# Changing a minibinder against bacterial 3-dehydroquinate dehydratase

The target is bacterial 3-dehydroquinate dehydratase: MTTPFQPGPAGTPGPDRPEESPGGAADGPSPGGSPQPAPVPAVLVLHGPNLNLLGRREPEVYGHTSLAELDALLQRRAARYGVAVECFQSNHEGALIDRLHQAPGRYLGVIFNPGGYAHTSVALRDAVAAIAGLGVPVIEVHLSNVHAREPFRHRLLTAGASRGVISGLGVTGYLLALEGLLALAGLAPGPGAGTAEGP

The starting minibinder is: GIDINVIIFRPDDGDNRYFREFQEGAREAAERFFRRFRRRHGDDGNDPELQREFQRDLDEALDEFVEEFRRRFRRRRDQ

All structures here are computed, and every verdict on binding comes from a prediction of the interface rather than a measurement.

## A30F

With A30F, predicted binding is much stronger than for the starting design. A30, in the binder's first helix, has no consistent contact with the target, whereas F30 reaches L176 on a target helix. The likely explanation is that the ring fills space a methyl group leaves empty and buries more nonpolar surface. This variant becomes the parent, the design that new changes are made on and compared with.

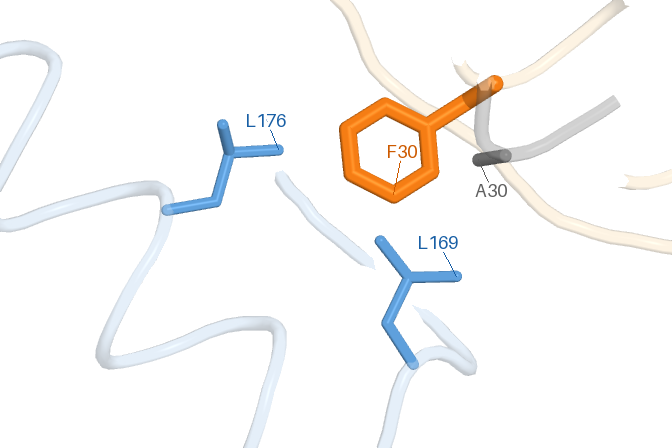
A30F near target L169 and L176, with the old side chain in gray, the new one in orange and target residues in blue. Each close-up shows one of several predicted models, with close polar atoms joined by dashes; only those that persist from model to model count as bonds in the text.

## V66E

V66E sharply decreases predicted affinity. V66, in the binder's second helix, rests against target E179, so a glutamate here would put two negative charges together and remove a small nonpolar contact. That is an inference from the parent, since the variant cannot be placed reliably on the target. V66 stays.

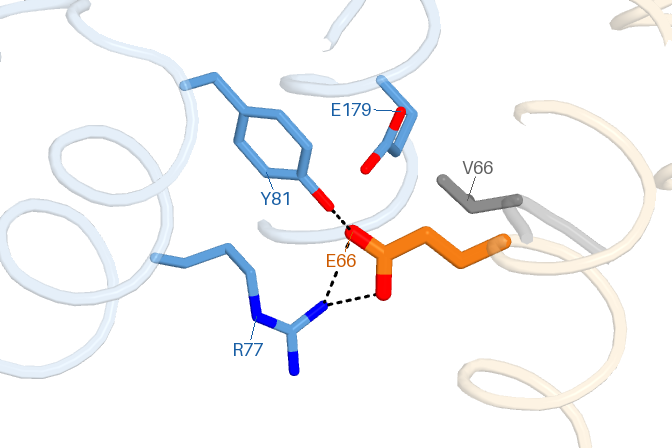
V66E with target R77, Y81 and E179.

## V66K

V66K is also expected to hurt badly, and again no dependable binding arrangement emerges. Lysine could in principle pair with target E179, so charge repulsion cannot explain both results. More probably, this spot suits a compact nonpolar side chain and has trouble housing a long, charged one of either sign. The parent keeps its valine.

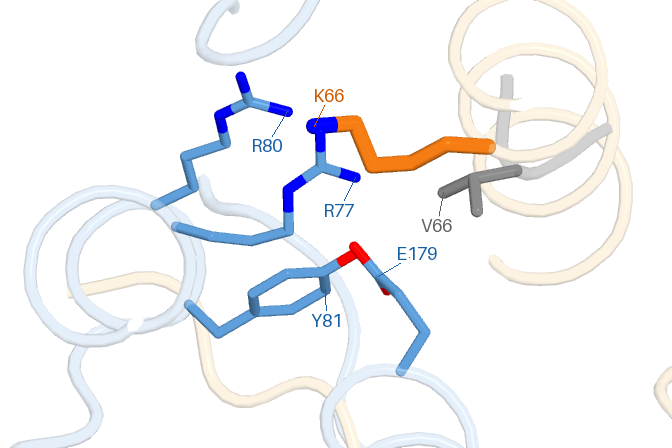
V66K overlaid on the parent's pose, with target R77, R80, Y81 and E179.

## F30W

Predicted binding is much weaker with F30W. The parent's phenylalanine lies against target L176, while the tryptophan contacts target L169 instead. Elsewhere, binder F19 loses contact with target R163, and binder D15 gains a salt bridge to that arginine. The larger indole may not fit where the phenyl ring does, and the change is dropped.

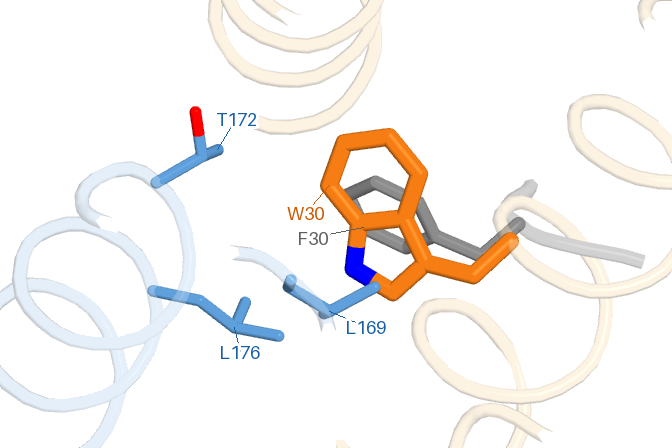
F30W with target L169, T172 and L176.

## F19E

For F19E, predicted affinity falls steeply. F19, in the binder's first helix, covers target R163, G180, A183 and L184. Glutamate still touches L184 and forms a salt bridge with R163, but gives up G180 and A183.

The binder also shifts, with its N5 replacing V6 as the backbone hydrogen bond partner of target S167. A new ion pair is apparently poor compensation for taking a ring off a mostly nonpolar patch, so F19 remains.

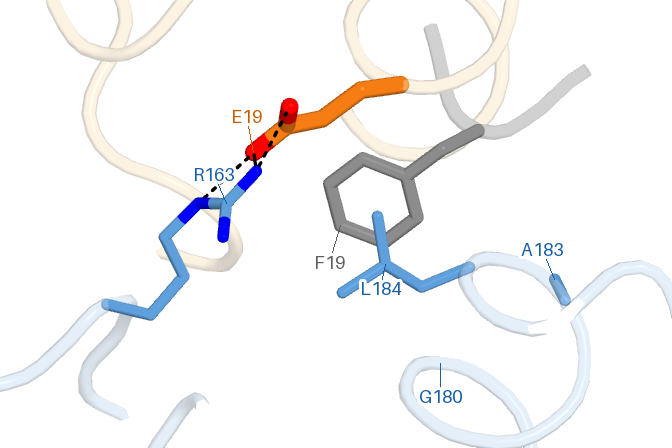
F19E beside target R163, G180, A183 and L184.

## F19Q

F19Q weakens predicted binding. Glutamine touches target L184 and hydrogen bonds to its backbone, but loses the ring's other contacts. The backbone bond from binder V6 to target S167 goes too, as does the contact of binder F22 with target L176, although some new polar contacts form nearby. Because a neutral replacement also suffers, the missing aromatic surface probably matters in its own right. The parent is unchanged.

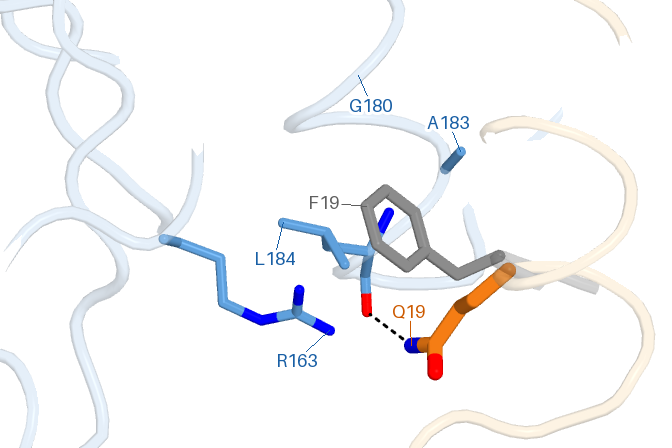
F19Q beside target R163, G180, A183 and L184.

## L58F+D59H+D63E

Together, L58F+D59H+D63E leave predicted affinity about where it was. All three lie in the binder's second helix. F58 contacts target L169 and T172 as leucine does, and E63 preserves the salt bridge to target R77. H59 loses the aspartate's hydrogen bond to T172 and only grazes the target.

Nearby, binder F54 gains contact with L169, while binder Q55 loses its hydrogen bond to T172. Gains and losses may cancel, but the result does not show that each change is harmless alone. The set is not adopted.

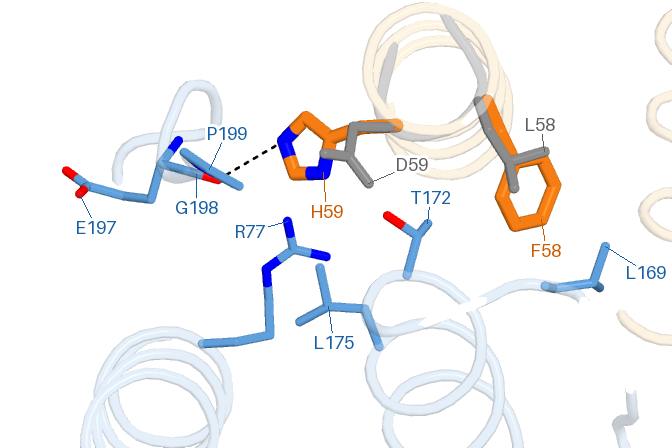
L58F and D59H with nearby target residues, including R77, L169, T172 and L175.

## R70W

R70W increases predicted affinity. R70, late in the binder's second helix, forms a salt bridge with target E179, hydrogen bonds to target Y81 and the L187 backbone, and leans on Y81 and P189. Tryptophan gives up the salt bridge and the backbone bond, but still hydrogen bonds to Y81 and lies against Y81, L187, A188 and P189.

The indole seems well suited to this spot between a target helix and loop, offering a broad face while retaining a hydrogen bond donor. The parent now carries A30F+R70W.

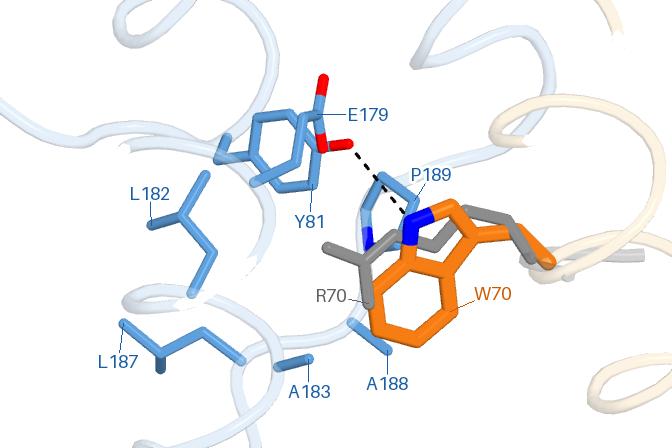
R70W among target Y81, E179, L182, A183, L187, A188 and P189.

## L58F

On its own, L58F makes predicted binding much weaker. Either side chain touches target L169 and T172, so the local contacts do not explain the drop. Farther along the helix, however, binder W70 loses both its hydrogen bond and its packing with target Y81, which suggests that the ring may nudge the helix.

F58 is tolerated in the earlier combination, but that variant has H59, E63 and R70, and any of those differences could matter. L58 is retained.

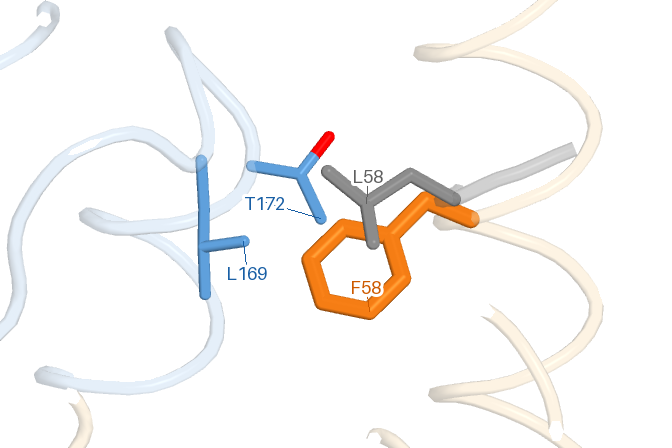
L58F with target L169 and T172.

## D3T+R10E+Q55F

The combination D3T+R10E+Q55F is expected to hurt considerably. Binder loop position 3 only brushes target N145 before and after. R10, just past the binder's strand, hydrogen bonds with target S162 and R163 and lies along R163, while E10 merely skims target G164. In the second helix, F55 trades the glutamine's hydrogen bonds to target T172 and the L169 backbone for nonpolar contact with L169.

The lost bonds at either 10 or 55 could be responsible, and this variant cannot separate them. None of the changes is kept.

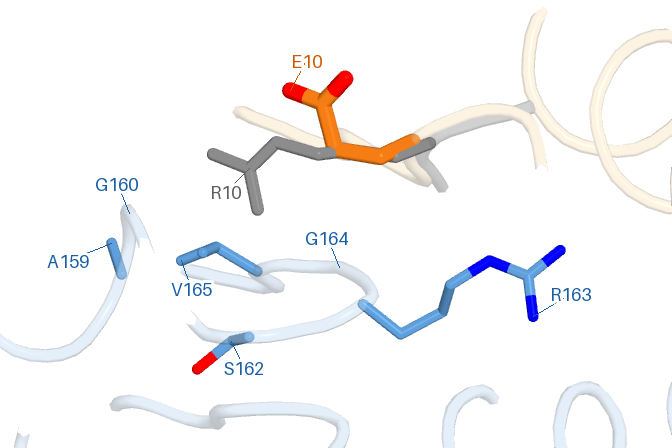
R10E with target A159, G160 and S162 through V165.

## E67K

Predicted affinity decreases with E67K. E67, in the binder's second helix, makes only glancing contact with target T195, and lysine finds no stable partner, so the contacts offer little explanation. In the starting design E67 pairs with target R80, which hints that a positive charge may be unwelcome in this neighborhood. E67 stays.

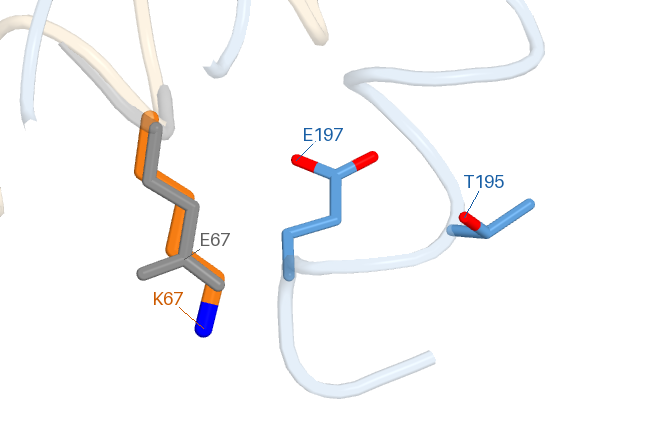
E67K with target T195 and E197.

## R10Q

R10Q makes little difference to predicted binding. Glutamine loses the hydrogen bond to the backbone of target S162, but keeps the backbone pairing and packing with target R163. A positive charge therefore looks dispensable at binder position 10, at least while those contacts survive. With no clear gain, the parent keeps R10.

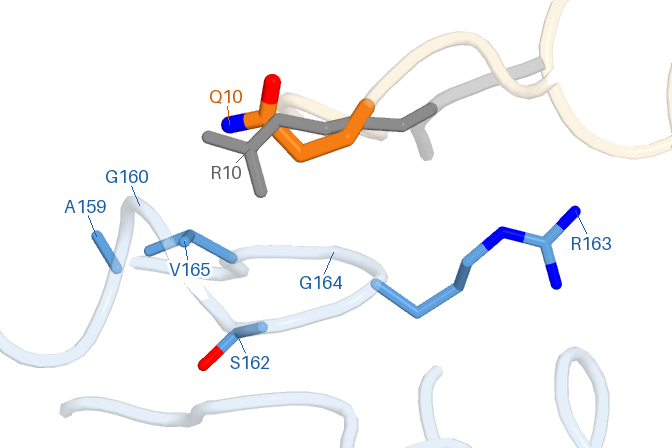
R10Q with target A159, G160 and S162 through V165.

## F30W with W70 present

Made on the current parent, F30W again causes a large drop in predicted affinity. Here binder F30 touches both target L169 and L176, while tryptophan touches only L169, and binder F34 loses its own contact with L169. Both F30W variants give up L176, which supports the idea that fitting against this leucine matters more than ring size. F30 is kept.

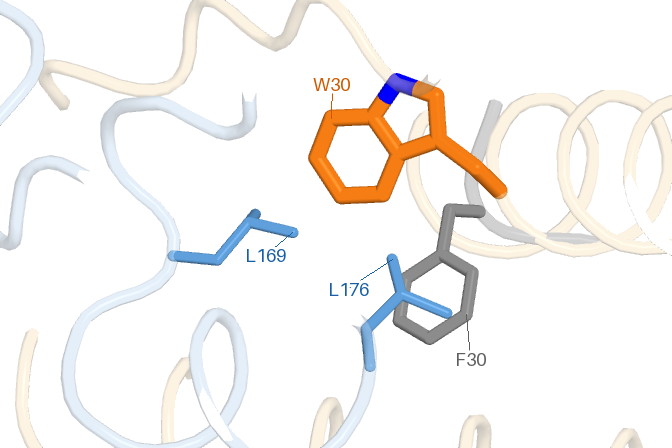
F30W with target L169 and L176.

## F19R

F19R leaves predicted binding far weaker. The arginine still reaches target L184, but loses G180 and A183 and brings its positive charge close to target R163. The backbone bond between binder V6 and target S167 disappears, as with the other replacements here. Acidic, neutral polar and basic side chains all fall short, plausibly because the ring both covers the patch and helps seat the binder. The parent retains F19.

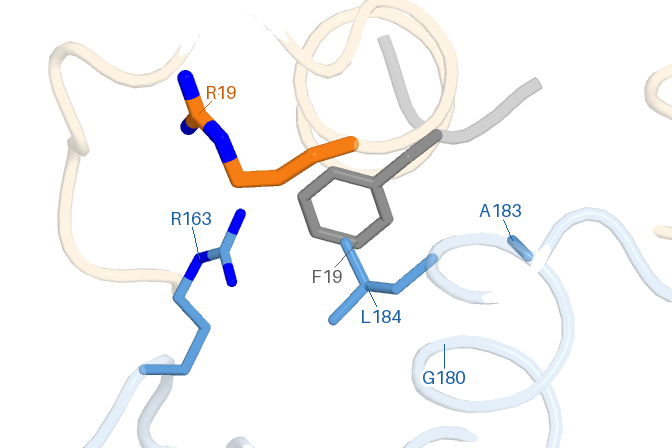
F19R beside target R163, G180, A183 and L184.

## I8L

Predicted affinity is essentially unchanged by I8L. This residue sits in the binder's strand and makes a backbone hydrogen bond with target V165 in both versions. Main-chain atoms supply that bond, which probably explains why a similar side chain serves equally well. The change is not carried forward.

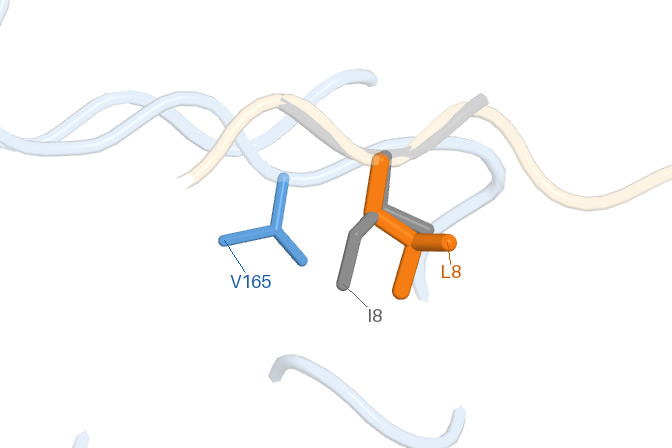
I8L with target V165.

## L58Y

L58Y is expected to hurt a great deal. The parent's leucine fits against target L169 and T172, but the variant gives no trustworthy arrangement from which to read new contacts. Tyrosine may be too bulky in this parent, as phenylalanine seems to be, and its hydroxyl could be costly to bury. L58 remains.

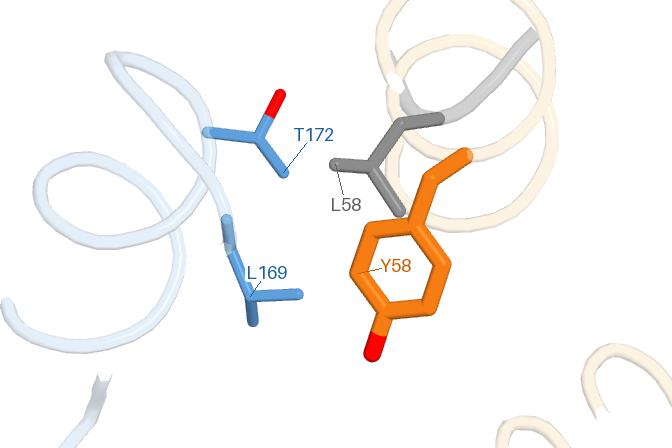
L58Y with target L169 and T172.

## V6T+D12R+D59H

Predicted binding is stronger with V6T+D12R+D59H. In the binder's strand, T6 keeps the backbone hydrogen bond to target S167 but loses valine's packing there. In the following loop, D12 hardly reaches target R163, whereas R12 lies against it despite their like charges. H59, in the second helix, gives up the hydrogen bond to target T172 and makes only light contact.

Elsewhere, binder Y18 replaces binder F69 against target A183, and binder Q55 loses its bond to T172. These contacts do not readily explain the gain, and no single change can take the credit. All three are carried forward.

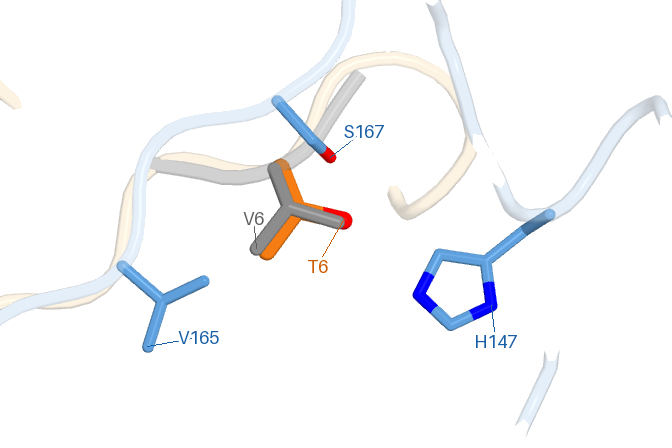
V6T with target H147, V165 and S167.

## The resulting design and what the target favors

The best design overall carries V6T+D12R+A30F+D59H+R70W. Its interface is modelled with confidence, and its predicted binding is much stronger than that of the starting design.

Its sequence is: GIDINTIIFRPRDGDNRYFREFQEGAREAFERFFRRFRRRHGDDGNDPELQREFQRDLHEALDEFVEEFWRRFRRRRDQ

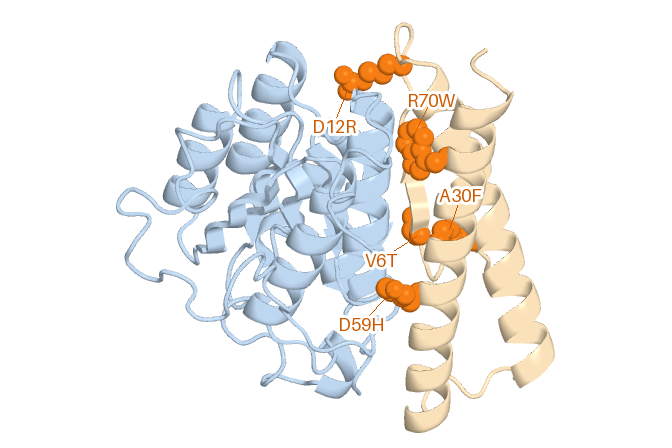
The whole final complex, with the target in pale blue, the binder in pale orange and side chains that differ from the start as orange spheres.

The predictions favor a binder that pairs its backbone with the target's strand and covers the neighboring nonpolar surface with well-fitted side chains. Binder positions 6, 8 and 10 supply the pairing, with target S167, V165 and R163. Their side chains have some freedom: leucine at 8 and glutamine at 10 are tolerated, and threonine at 6 is part of a favorable combination.

The helices are more demanding. The models prefer phenylalanine at binder position 19 beside target L184, phenylalanine at 30 against target L176, and tryptophan at 70 between target Y81 and the L187 to P189 loop. They favor aliphatic side chains at binder positions 58 and 66, with leucine against target L169 and T172 and valine against target E179. Binder F22 and L62 also cover target L176, though neither is varied, and either acidic residue at binder position 63 pairs with target R77.

The predictions argue against polar or charged residues at binder position 19, either charge at 66, lysine at 67, tryptophan at 30 and an aromatic ring introduced alone at 58. On this target, they favor preserving a close nonpolar fit over trading it for a possible salt bridge.